Interviewer: The target is a DUF4157 domain-containing protein from the DPANN group.

Target sequence: MKIKIRYNHWLPRLFKKNGITLYPYIFIRHSEPISFKKRITHHEWIHIIQIRKKGFFQFYFKWLIELLINILKYKNYNKAYKNISYEVEAYKNMFKIKIPKKLE

Starting binder: DEKEKMKKMAKAFPTVKTVASEVIKDIKKKSEEDDENKEEKEEAIFSILEPLFIMQIGFDMILNQ

Predicted starting complex, target first:
Amino acid sequence: MKIKIRYNHWLPRLFKKNGITLYPYIFIRHSEPISFKKRITHHEWIHIIQIRKKGFFQFYFKWLIELLINILKYKNYNKAYKNISYEVEAYKNMFKIKIPKKLE
Amino acid sequence: DEKEKMKKMAKAFPTVKTVASEVIKDIKKKSEEDDENKEEKEEAIFSILEPLFIMQIGFDMILNQ
Repeated sequence: MKIKIRYNHWLPRLFKKNGITLYPYIFIRHSEPISFKKRITHHEWIHIIQIRKKGFFQFYFKWLIELLINILKYKNYNKAYKNISYEVEAYKNMFKIKIPKKLE
Repeated sequence: DEKEKMKKMAKAFPTVKTVASEVIKDIKKKSEEDDENKEEKEEAIFSILEPLFIMQIGFDMILNQ
């Protein structure tokens, strides 16, 4: 399945995020490209890899369950988000991975 | 891709939506009582809604065929 990147998209704006993964799409809030390093796109590409390994539903279910548990555990919502296991992995590896540029 | 795992998640999804809705209501109540960290509270609400939206689309595509 081809992975598609869409820029200046309404979906990230709706959820107040810079990027959203909706397999097989990566949606970016900003117009093309606002960063030569493409950190947001790299982060969302890690989620594509995670979904391919774990499955669509298991990825999003675990992500949500952990967020809900973390909100109950932490007083800081940003900390709750950053301690989701899939997010920890994504932030750790987003600087180390290359996106296939030839795929649309 | 385990068929039983997907069936379990589909059965659990309404309950997860209910729990998420209650968490959202609690965040909104706290935001109305205190303007501190209003932006962060909104981000939390939308971070809950995003996977709910995505999973709902996924279940609709698979279960409605």

Everything said here about structures and binding comes from computational prediction, not measurement.

Suppose I claim that p.Met61Arg in the binder would impair recognition of the target. True?

Designer: Not true; predicted recognition improves. Met61, on the binder's second helix, has no stable contact, whereas arginine hydrogen-bonds to the backbone of target Tyr23. Its long side chain and polar tip probably add an anchor. This variant becomes the working design.

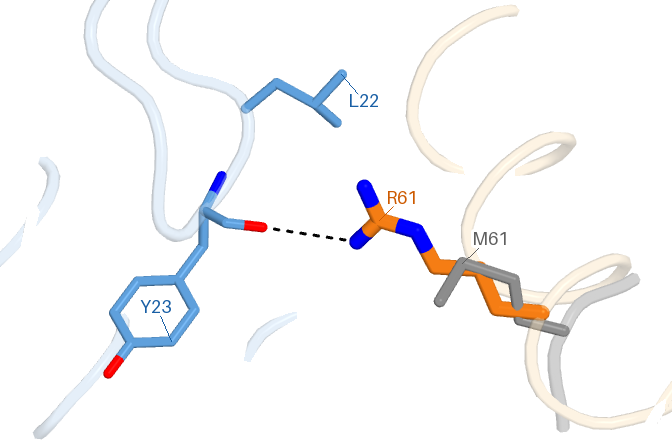
The p.Met61Arg swap near target Leu22 and Tyr23, with the old side chain gray, the new one orange and target residues blue. Here and below, any dashes link polar atoms that lie close in one sampled model; the text goes by what most predictions agree on, which may be fewer bonds.

Interviewer: What would you expect p.Met9Leu, p.Glu50Asn and p.Met55Trp together to do to binding strength?

Designer: Probably weaken it greatly; no reliable bound arrangement emerges. In the working design, Met9 lies against target Phe57, Gln58 and Phe61, and Met55 against target Tyr60 and Phe61. Glu50 touches target Phe15 and Ile20 and forms a salt bridge with Lys17. Tryptophan may be too bulky, or asparagine too short and polar, but the effects can't be separated. All are dropped.

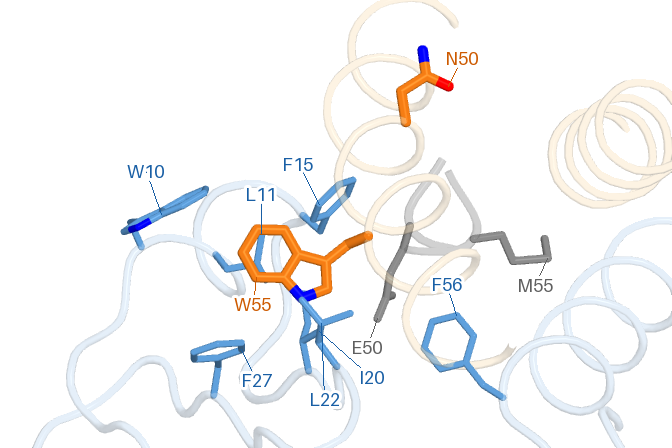
The p.Met55Trp and p.Glu50Asn swaps overlaid on the working design's pose, near target residues including Phe15, Ile20 and Phe56.

Interviewer: Assume p.Val16Ile and p.Glu50Met are introduced. Is binding predicted to drop?

Designer: No, it's predicted to rise. Ile16, on the first helix, keeps valine's contacts with target Phe61, Leu64 and Ile65. Met50 gives up the salt bridge but rests against target Phe15, Lys17, Ile20 and now Trp63, while binder Val23 gains target Ile71. These largely nonpolar surroundings plausibly suit methionine, though either swap could be responsible. Both join the working design.

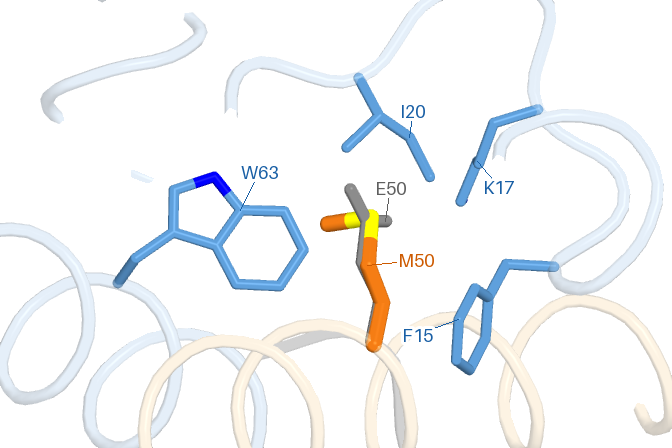
The p.Glu50Met swap among target Phe15, Lys17, Ile20 and Trp63.

Interviewer: Is pairing p.Glu40Asp with p.Gly58Ala expected to enhance or reduce affinity?

Designer: It's expected to reduce it. Glu40 leans on target Tyr77 and hydrogen-bonds to the backbone of Tyr77 and Asn78; the shorter aspartate only grazes Tyr77. Ala58 meets target Phe56 and Phe57 more fully than glycine, but binder Phe53 loses target Leu11. Either lost reach or crowding could explain it, and neither swap stays.

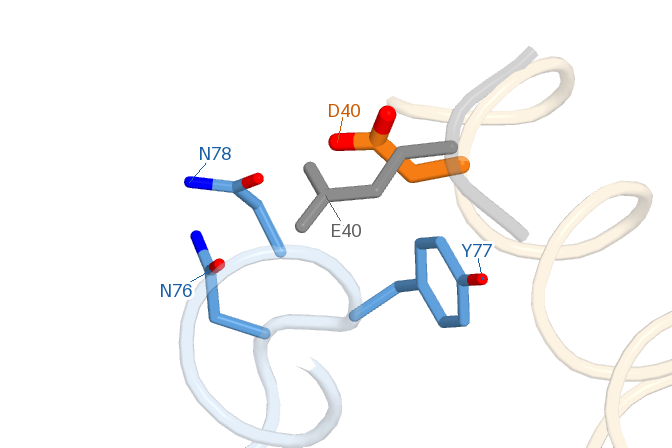
The p.Glu40Asp swap beside target Asn76, Tyr77 and Asn78.

Interviewer: I wonder whether p.Phe46Met with p.Pro51Ala makes a weaker binder.

Designer: Not weaker, just about equivalent in the prediction. Met46 touches target Phe15 and Lys16, as phenylalanine does. Ala51 retains target Trp63 and Leu64 but loses proline's contact with Tyr60. Elsewhere, binder Met55 gains target Leu64, and binder Glu40 lets go of target Tyr77 and Asn78, so those hydrogen bonds appear dispensable here. The working design stands.

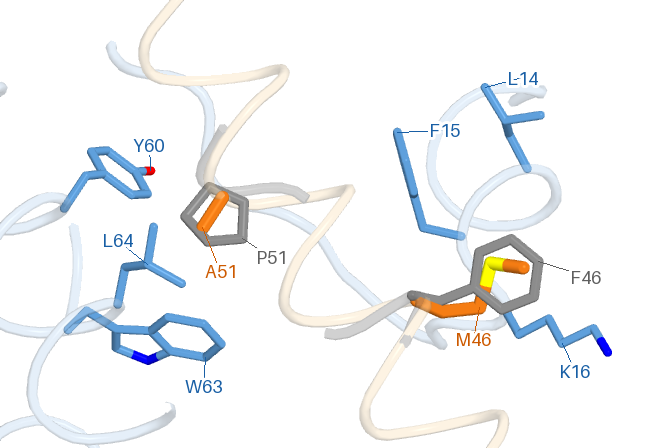
The p.Phe46Met and p.Pro51Ala swaps near target Phe15, Lys16, Tyr60, Trp63 and Leu64.

Interviewer: Could you check whether p.Met9Ala plus p.Phe13Lys gives the target a stronger partner than the working design?

Designer: No, a far weaker one is predicted, with no dependable placement on the target. Met9 normally covers target Phe57, Gln58 and Phe61, and Phe13 brushes Phe61. Shrinking one and charging the other probably undermines the first helix's hydrophobic face, though their shares are unknown. Both are discarded.

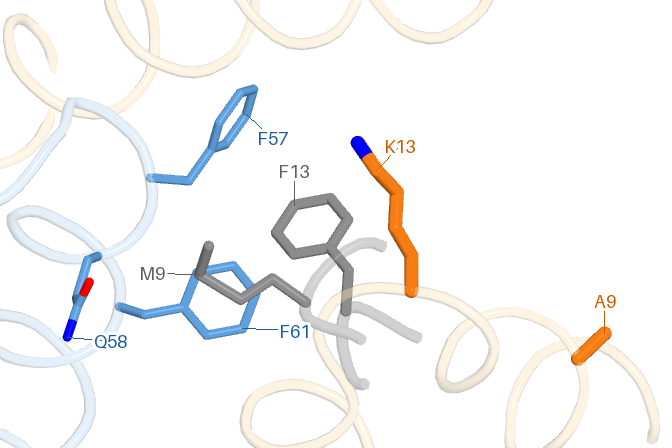
The p.Met9Ala and p.Phe13Lys swaps overlaid on the working design's pose, beside target Phe57, Gln58 and Phe61.

Interviewer: On its own, p.Phe46Met would impair recognition. True?

Designer: Not true; predicted recognition stays steady. Both side chains lie against target Phe15 and Lys16, suggesting that a flexible nonpolar chain serves as well as a ring. The working design keeps phenylalanine.

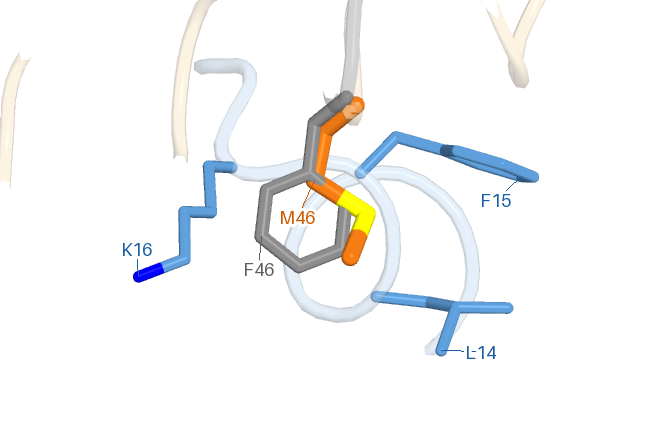
The p.Phe46Met swap beside target Leu14, Phe15 and Lys16.

Interviewer: What would p.Phe53Leu do to binding strength, if anything?

Designer: Probably weaken it. Phe53, on the second helix, spans target Leu11 and Phe15, while leucine only skims Phe15. Binder Leu49 also loses Phe15, and binder Ile27 and Lys41 lose target Tyr77. New contacts, from binder Ser47 to target Tyr77 and binder Ala20 to target Leu68, apparently don't compensate. The larger ring seems to fill this patch better, so it stays.

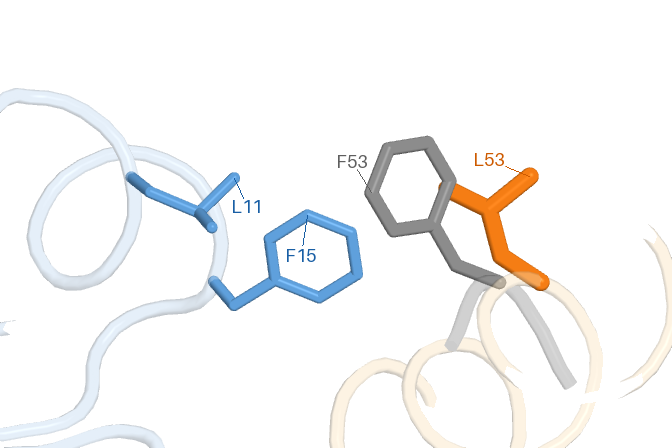
The p.Phe53Leu swap beside target Leu11 and Phe15.

Interviewer: With p.Val19Ile, is binding predicted to drop?

Designer: No, it's predicted to stay level. Either residue at this first-helix position makes only glancing contact with target Leu68, so the extra carbon seems to bury little. The swap isn't kept.

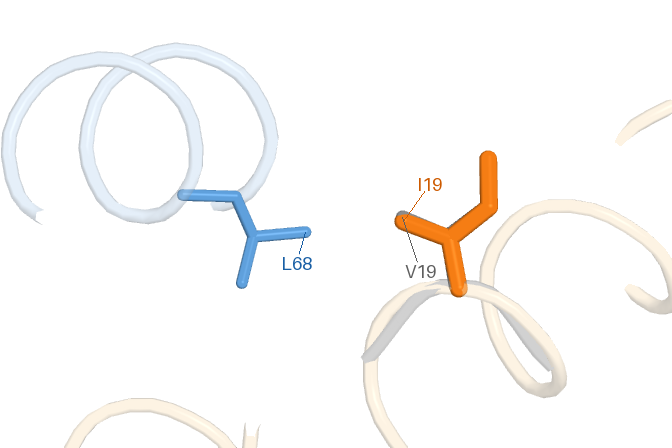
The p.Val19Ile swap near target Leu68.

Interviewer: Would p.Phe46Met combined with p.Ile54Ala be affinity-enhancing or affinity-reducing?

Designer: It's expected to be enhancing. Met46 again preserves contact with target Phe15 and Lys16. Ile54 touches target Leu22, Phe56 and Tyr60, whereas alanine keeps only Tyr60. Binder Phe53 now reaches target Leu22 and binder Glu43 reaches target Lys16, although binder Leu49 loses target Phe15 and binder Met50 loses target Lys17 and Ile20.

Since p.Phe46Met alone is neutral, alanine probably makes the difference, perhaps by letting the second helix settle more comfortably. Both are carried forward.

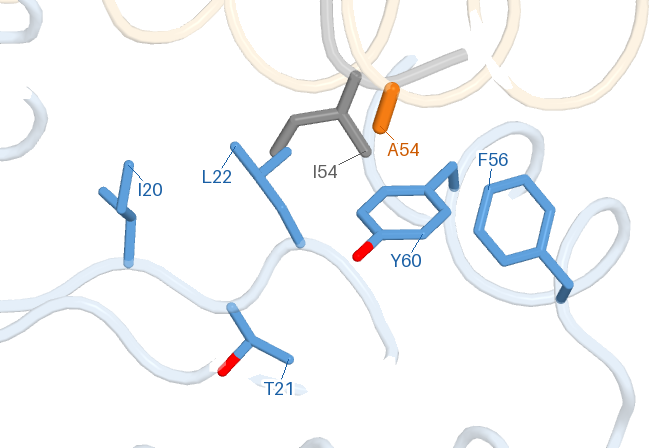
The p.Ile54Ala swap near target Ile20, Thr21, Leu22, Phe56 and Tyr60.

Interviewer: Might p.Glu2Asn make this a weaker binder?

Designer: Not weaker; the prediction is equivalent. Near the binder's amino terminus, glutamate grazes target Lys54 and asparagine grazes target Gln58. Binder Met50 picks up target Tyr60 without evident benefit. This peripheral charge seems unimportant, and the working design is unchanged.

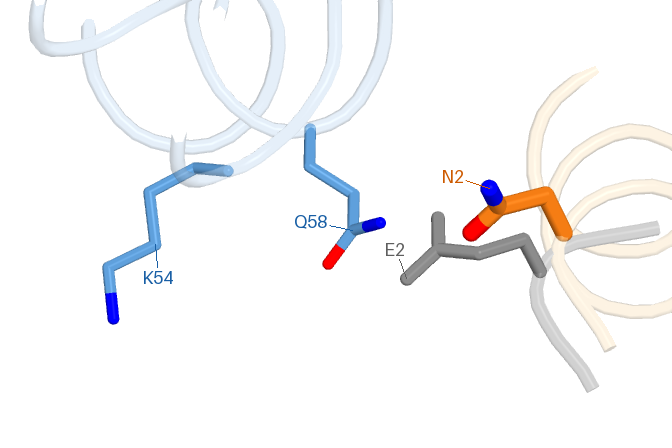
The p.Glu2Asn swap near target Lys54 and Gln58.

Interviewer: Does p.Val23Ile with p.Pro51Ala give the target a stronger partner?

Designer: No, an equivalent one, as modelled. Ile23 adds target Leu72 to valine's Leu68 and Ile71. Ala51 again gives up target Tyr60 while holding Trp63 and Leu64. Binder Met50 gains target Lys17, Ile20 and Trp63, but binder Ile48 loses target Ile71 and binder Phe53 loses target Leu22. The changes may cancel out, and the pair is set aside.

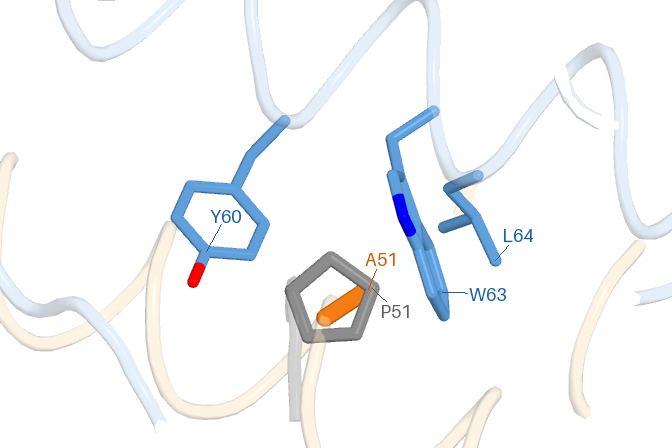
The p.Pro51Ala swap beside target Tyr60, Trp63 and Leu64.

Interviewer: Together, p.Val23Ile and p.Asp60Asn would impair recognition. True?

Designer: Not true; computed recognition holds steady. Ile23 keeps target Leu68 and trades Ile71 for Leu72, exchanging similar hydrophobic partners. Binder position 60 has no lasting contact with or without its charge. Neither swap is adopted.

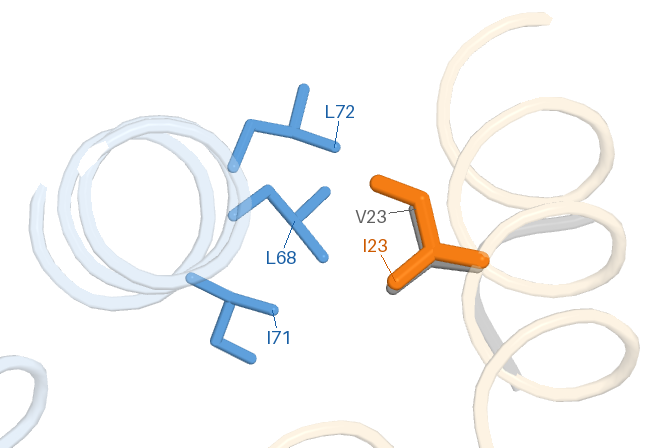
The p.Val23Ile swap beside target Leu68, Ile71 and Leu72.

Interviewer: What would you expect from p.Pro14Leu, p.Val23Ile and p.Pro51Ala together?

Designer: Probably stronger binding. Neither proline nor leucine at 14 makes lasting contact. Ile23 trades target Ile71 for Leu72, and Ala51 sheds target Tyr60. Binder Met50 gains target Lys17, Ile20 and Trp63, while binder Met6 loses target Phe57 and binder Met9 loses target Gln58 and Phe61.

The other two swaps are neutral as a pair, which points to Leu14, at least in their company. Contacts don't explain its benefit, but proline lacks the backbone hydrogen that helices rely on, so replacing it may steady the first helix. All three enter the working design.

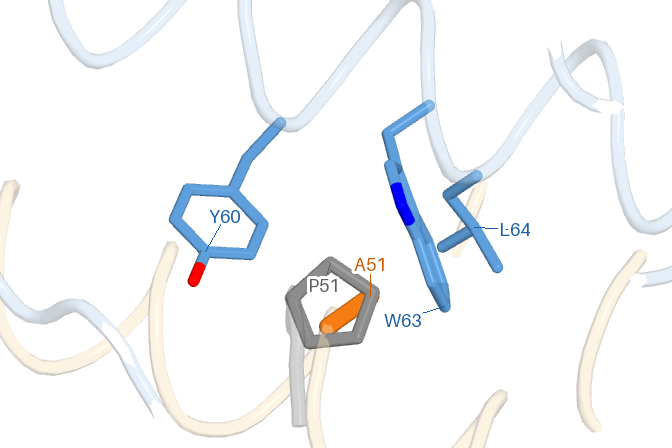
The p.Pro51Ala swap with target Tyr60, Trp63 and Leu64.

Interviewer: Assume p.Ser21Ala and p.Ser31Ala are made. Is binding predicted to fall?

Designer: No, it's predicted to stay level. Both first-helix positions lack stable target contacts before and after. Alanine generally favors helices, but no gain shows here, so the serines remain.

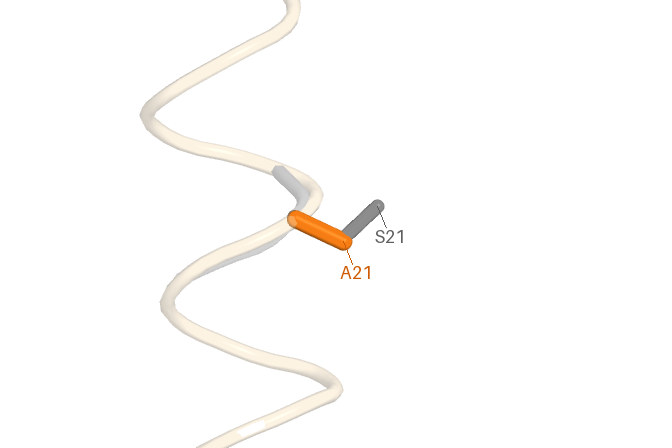
The p.Ser21Ala swap, with no target residue close enough to draw.

Interviewer: Is p.Ser21Ala alone expected to enhance or reduce affinity?

Designer: It's expected to do neither. The position still doesn't engage the target, and binder Phe53 loses target Leu11 at no apparent cost. The working design stays as it is.

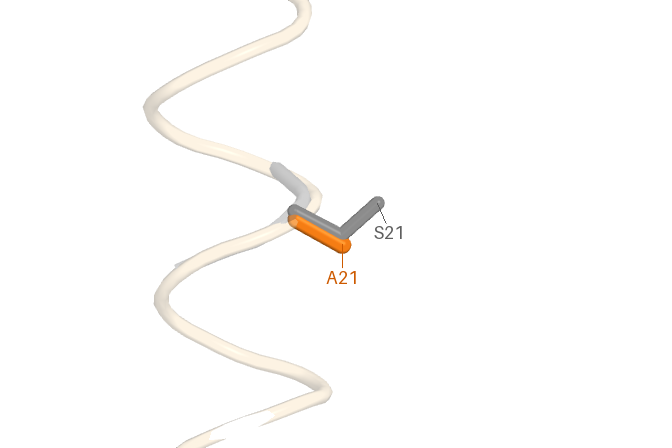
The binder around p.Ser21Ala, with no target residue near enough to show.

Interviewer: Can you tell me whether p.Phe13His with p.Ile48Gln makes a weaker binder?

Designer: Yes, a far weaker one by prediction, and no trustworthy complex emerges. Phe13 rests on target Phe61, and Ile48 on target Leu64 and Leu68. Both replacements put polar groups against greasy surfaces, where they would probably shed water without finding hydrogen-bond partners. Either could be the cause, and both are rejected.

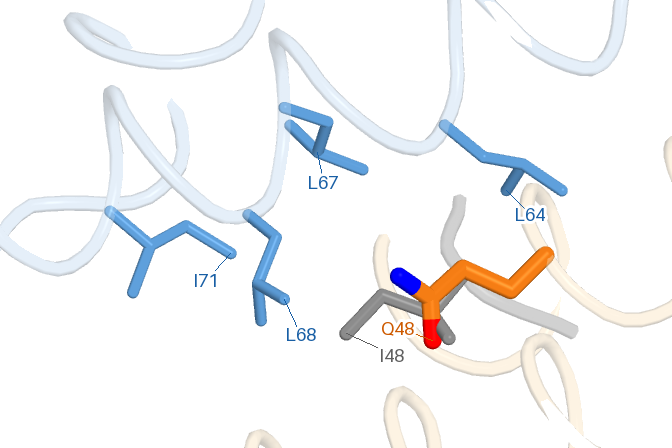
The p.Ile48Gln swap overlaid on the working design's pose, near target Leu64, Leu67, Leu68 and Ile71.

Interviewer: Would p.Met9Leu with p.Glu42Asn give the target a stronger partner?

Designer: No, a comparable one is predicted. Leu9 keeps methionine's contact with target Phe57 and adds Phe61, while Asn42 reduces a salt bridge with target Lys16 to a light touch. The effects may offset or both be small. Leucine's acceptability here suggests that the earlier collapse involving it owes more to positions 50 or 55. Neither swap is kept.

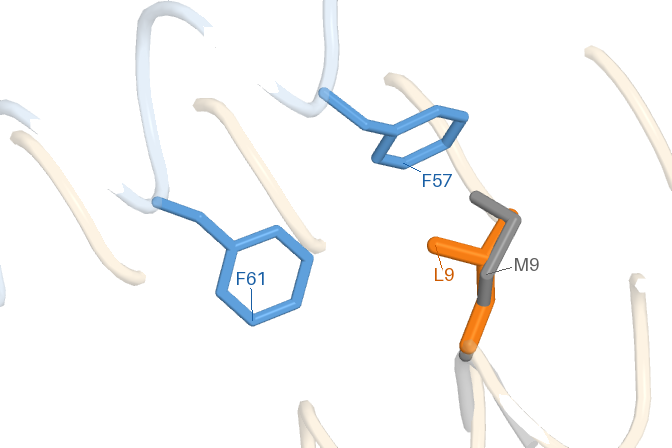
The p.Met9Leu swap beside target Phe57 and Phe61.

Interviewer: Which design is best overall?

Designer: The working design, carrying p.Pro14Leu, p.Val16Ile, p.Val23Ile, p.Phe46Met, p.Glu50Met, p.Pro51Ala, p.Ile54Ala and p.Met61Arg. It is predicted to bind far better than the starting binder, with a confidently modelled interface.

Its sequence is: DEKEKMKKMAKAFLTIKTVASEIIKDIKKKSEEDDENKEEKEEAIMSILMALFAMQIGFDRILNQ

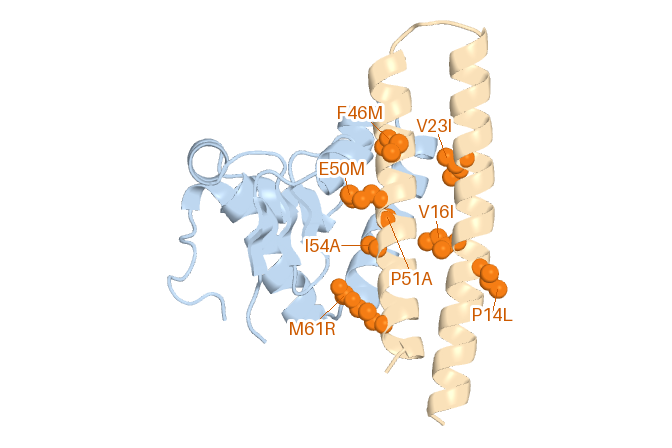
The whole final complex, with the target pale blue, the binder pale orange and side chains that differ from the start as orange spheres.

Interviewer: What does this target want from a binder?

Designer: The predictions favor a broad hydrophobic face. Binder Met9, Phe13, Ile16, Ile23, Ile48, Leu52, Met55, Phe59 and Ile62 cover the target's helical surface from Phe57 to Leu72. Around target Phe15, they favor methionine or phenylalanine at binder position 46, methionine at 50 and phenylalanine over leucine at 53. Small alanine suits 54 and is tolerated at 51, and leucine appears preferable to proline at 14.

At the edges, they favor Arg61 reaching the backbone of target Tyr23. Binder glutamates also pair with target Lys16, though Glu42 seems replaceable, and binder Ile27, Glu40, Lys41 and Ala44 surround target Tyr77.

They argue against shrinking Phe53 and, less certainly because these swaps come in combinations, against polar residues at 13 or 48, alanine at 9, asparagine at 50, tryptophan at 55, and aspartate at 40 with alanine at 58.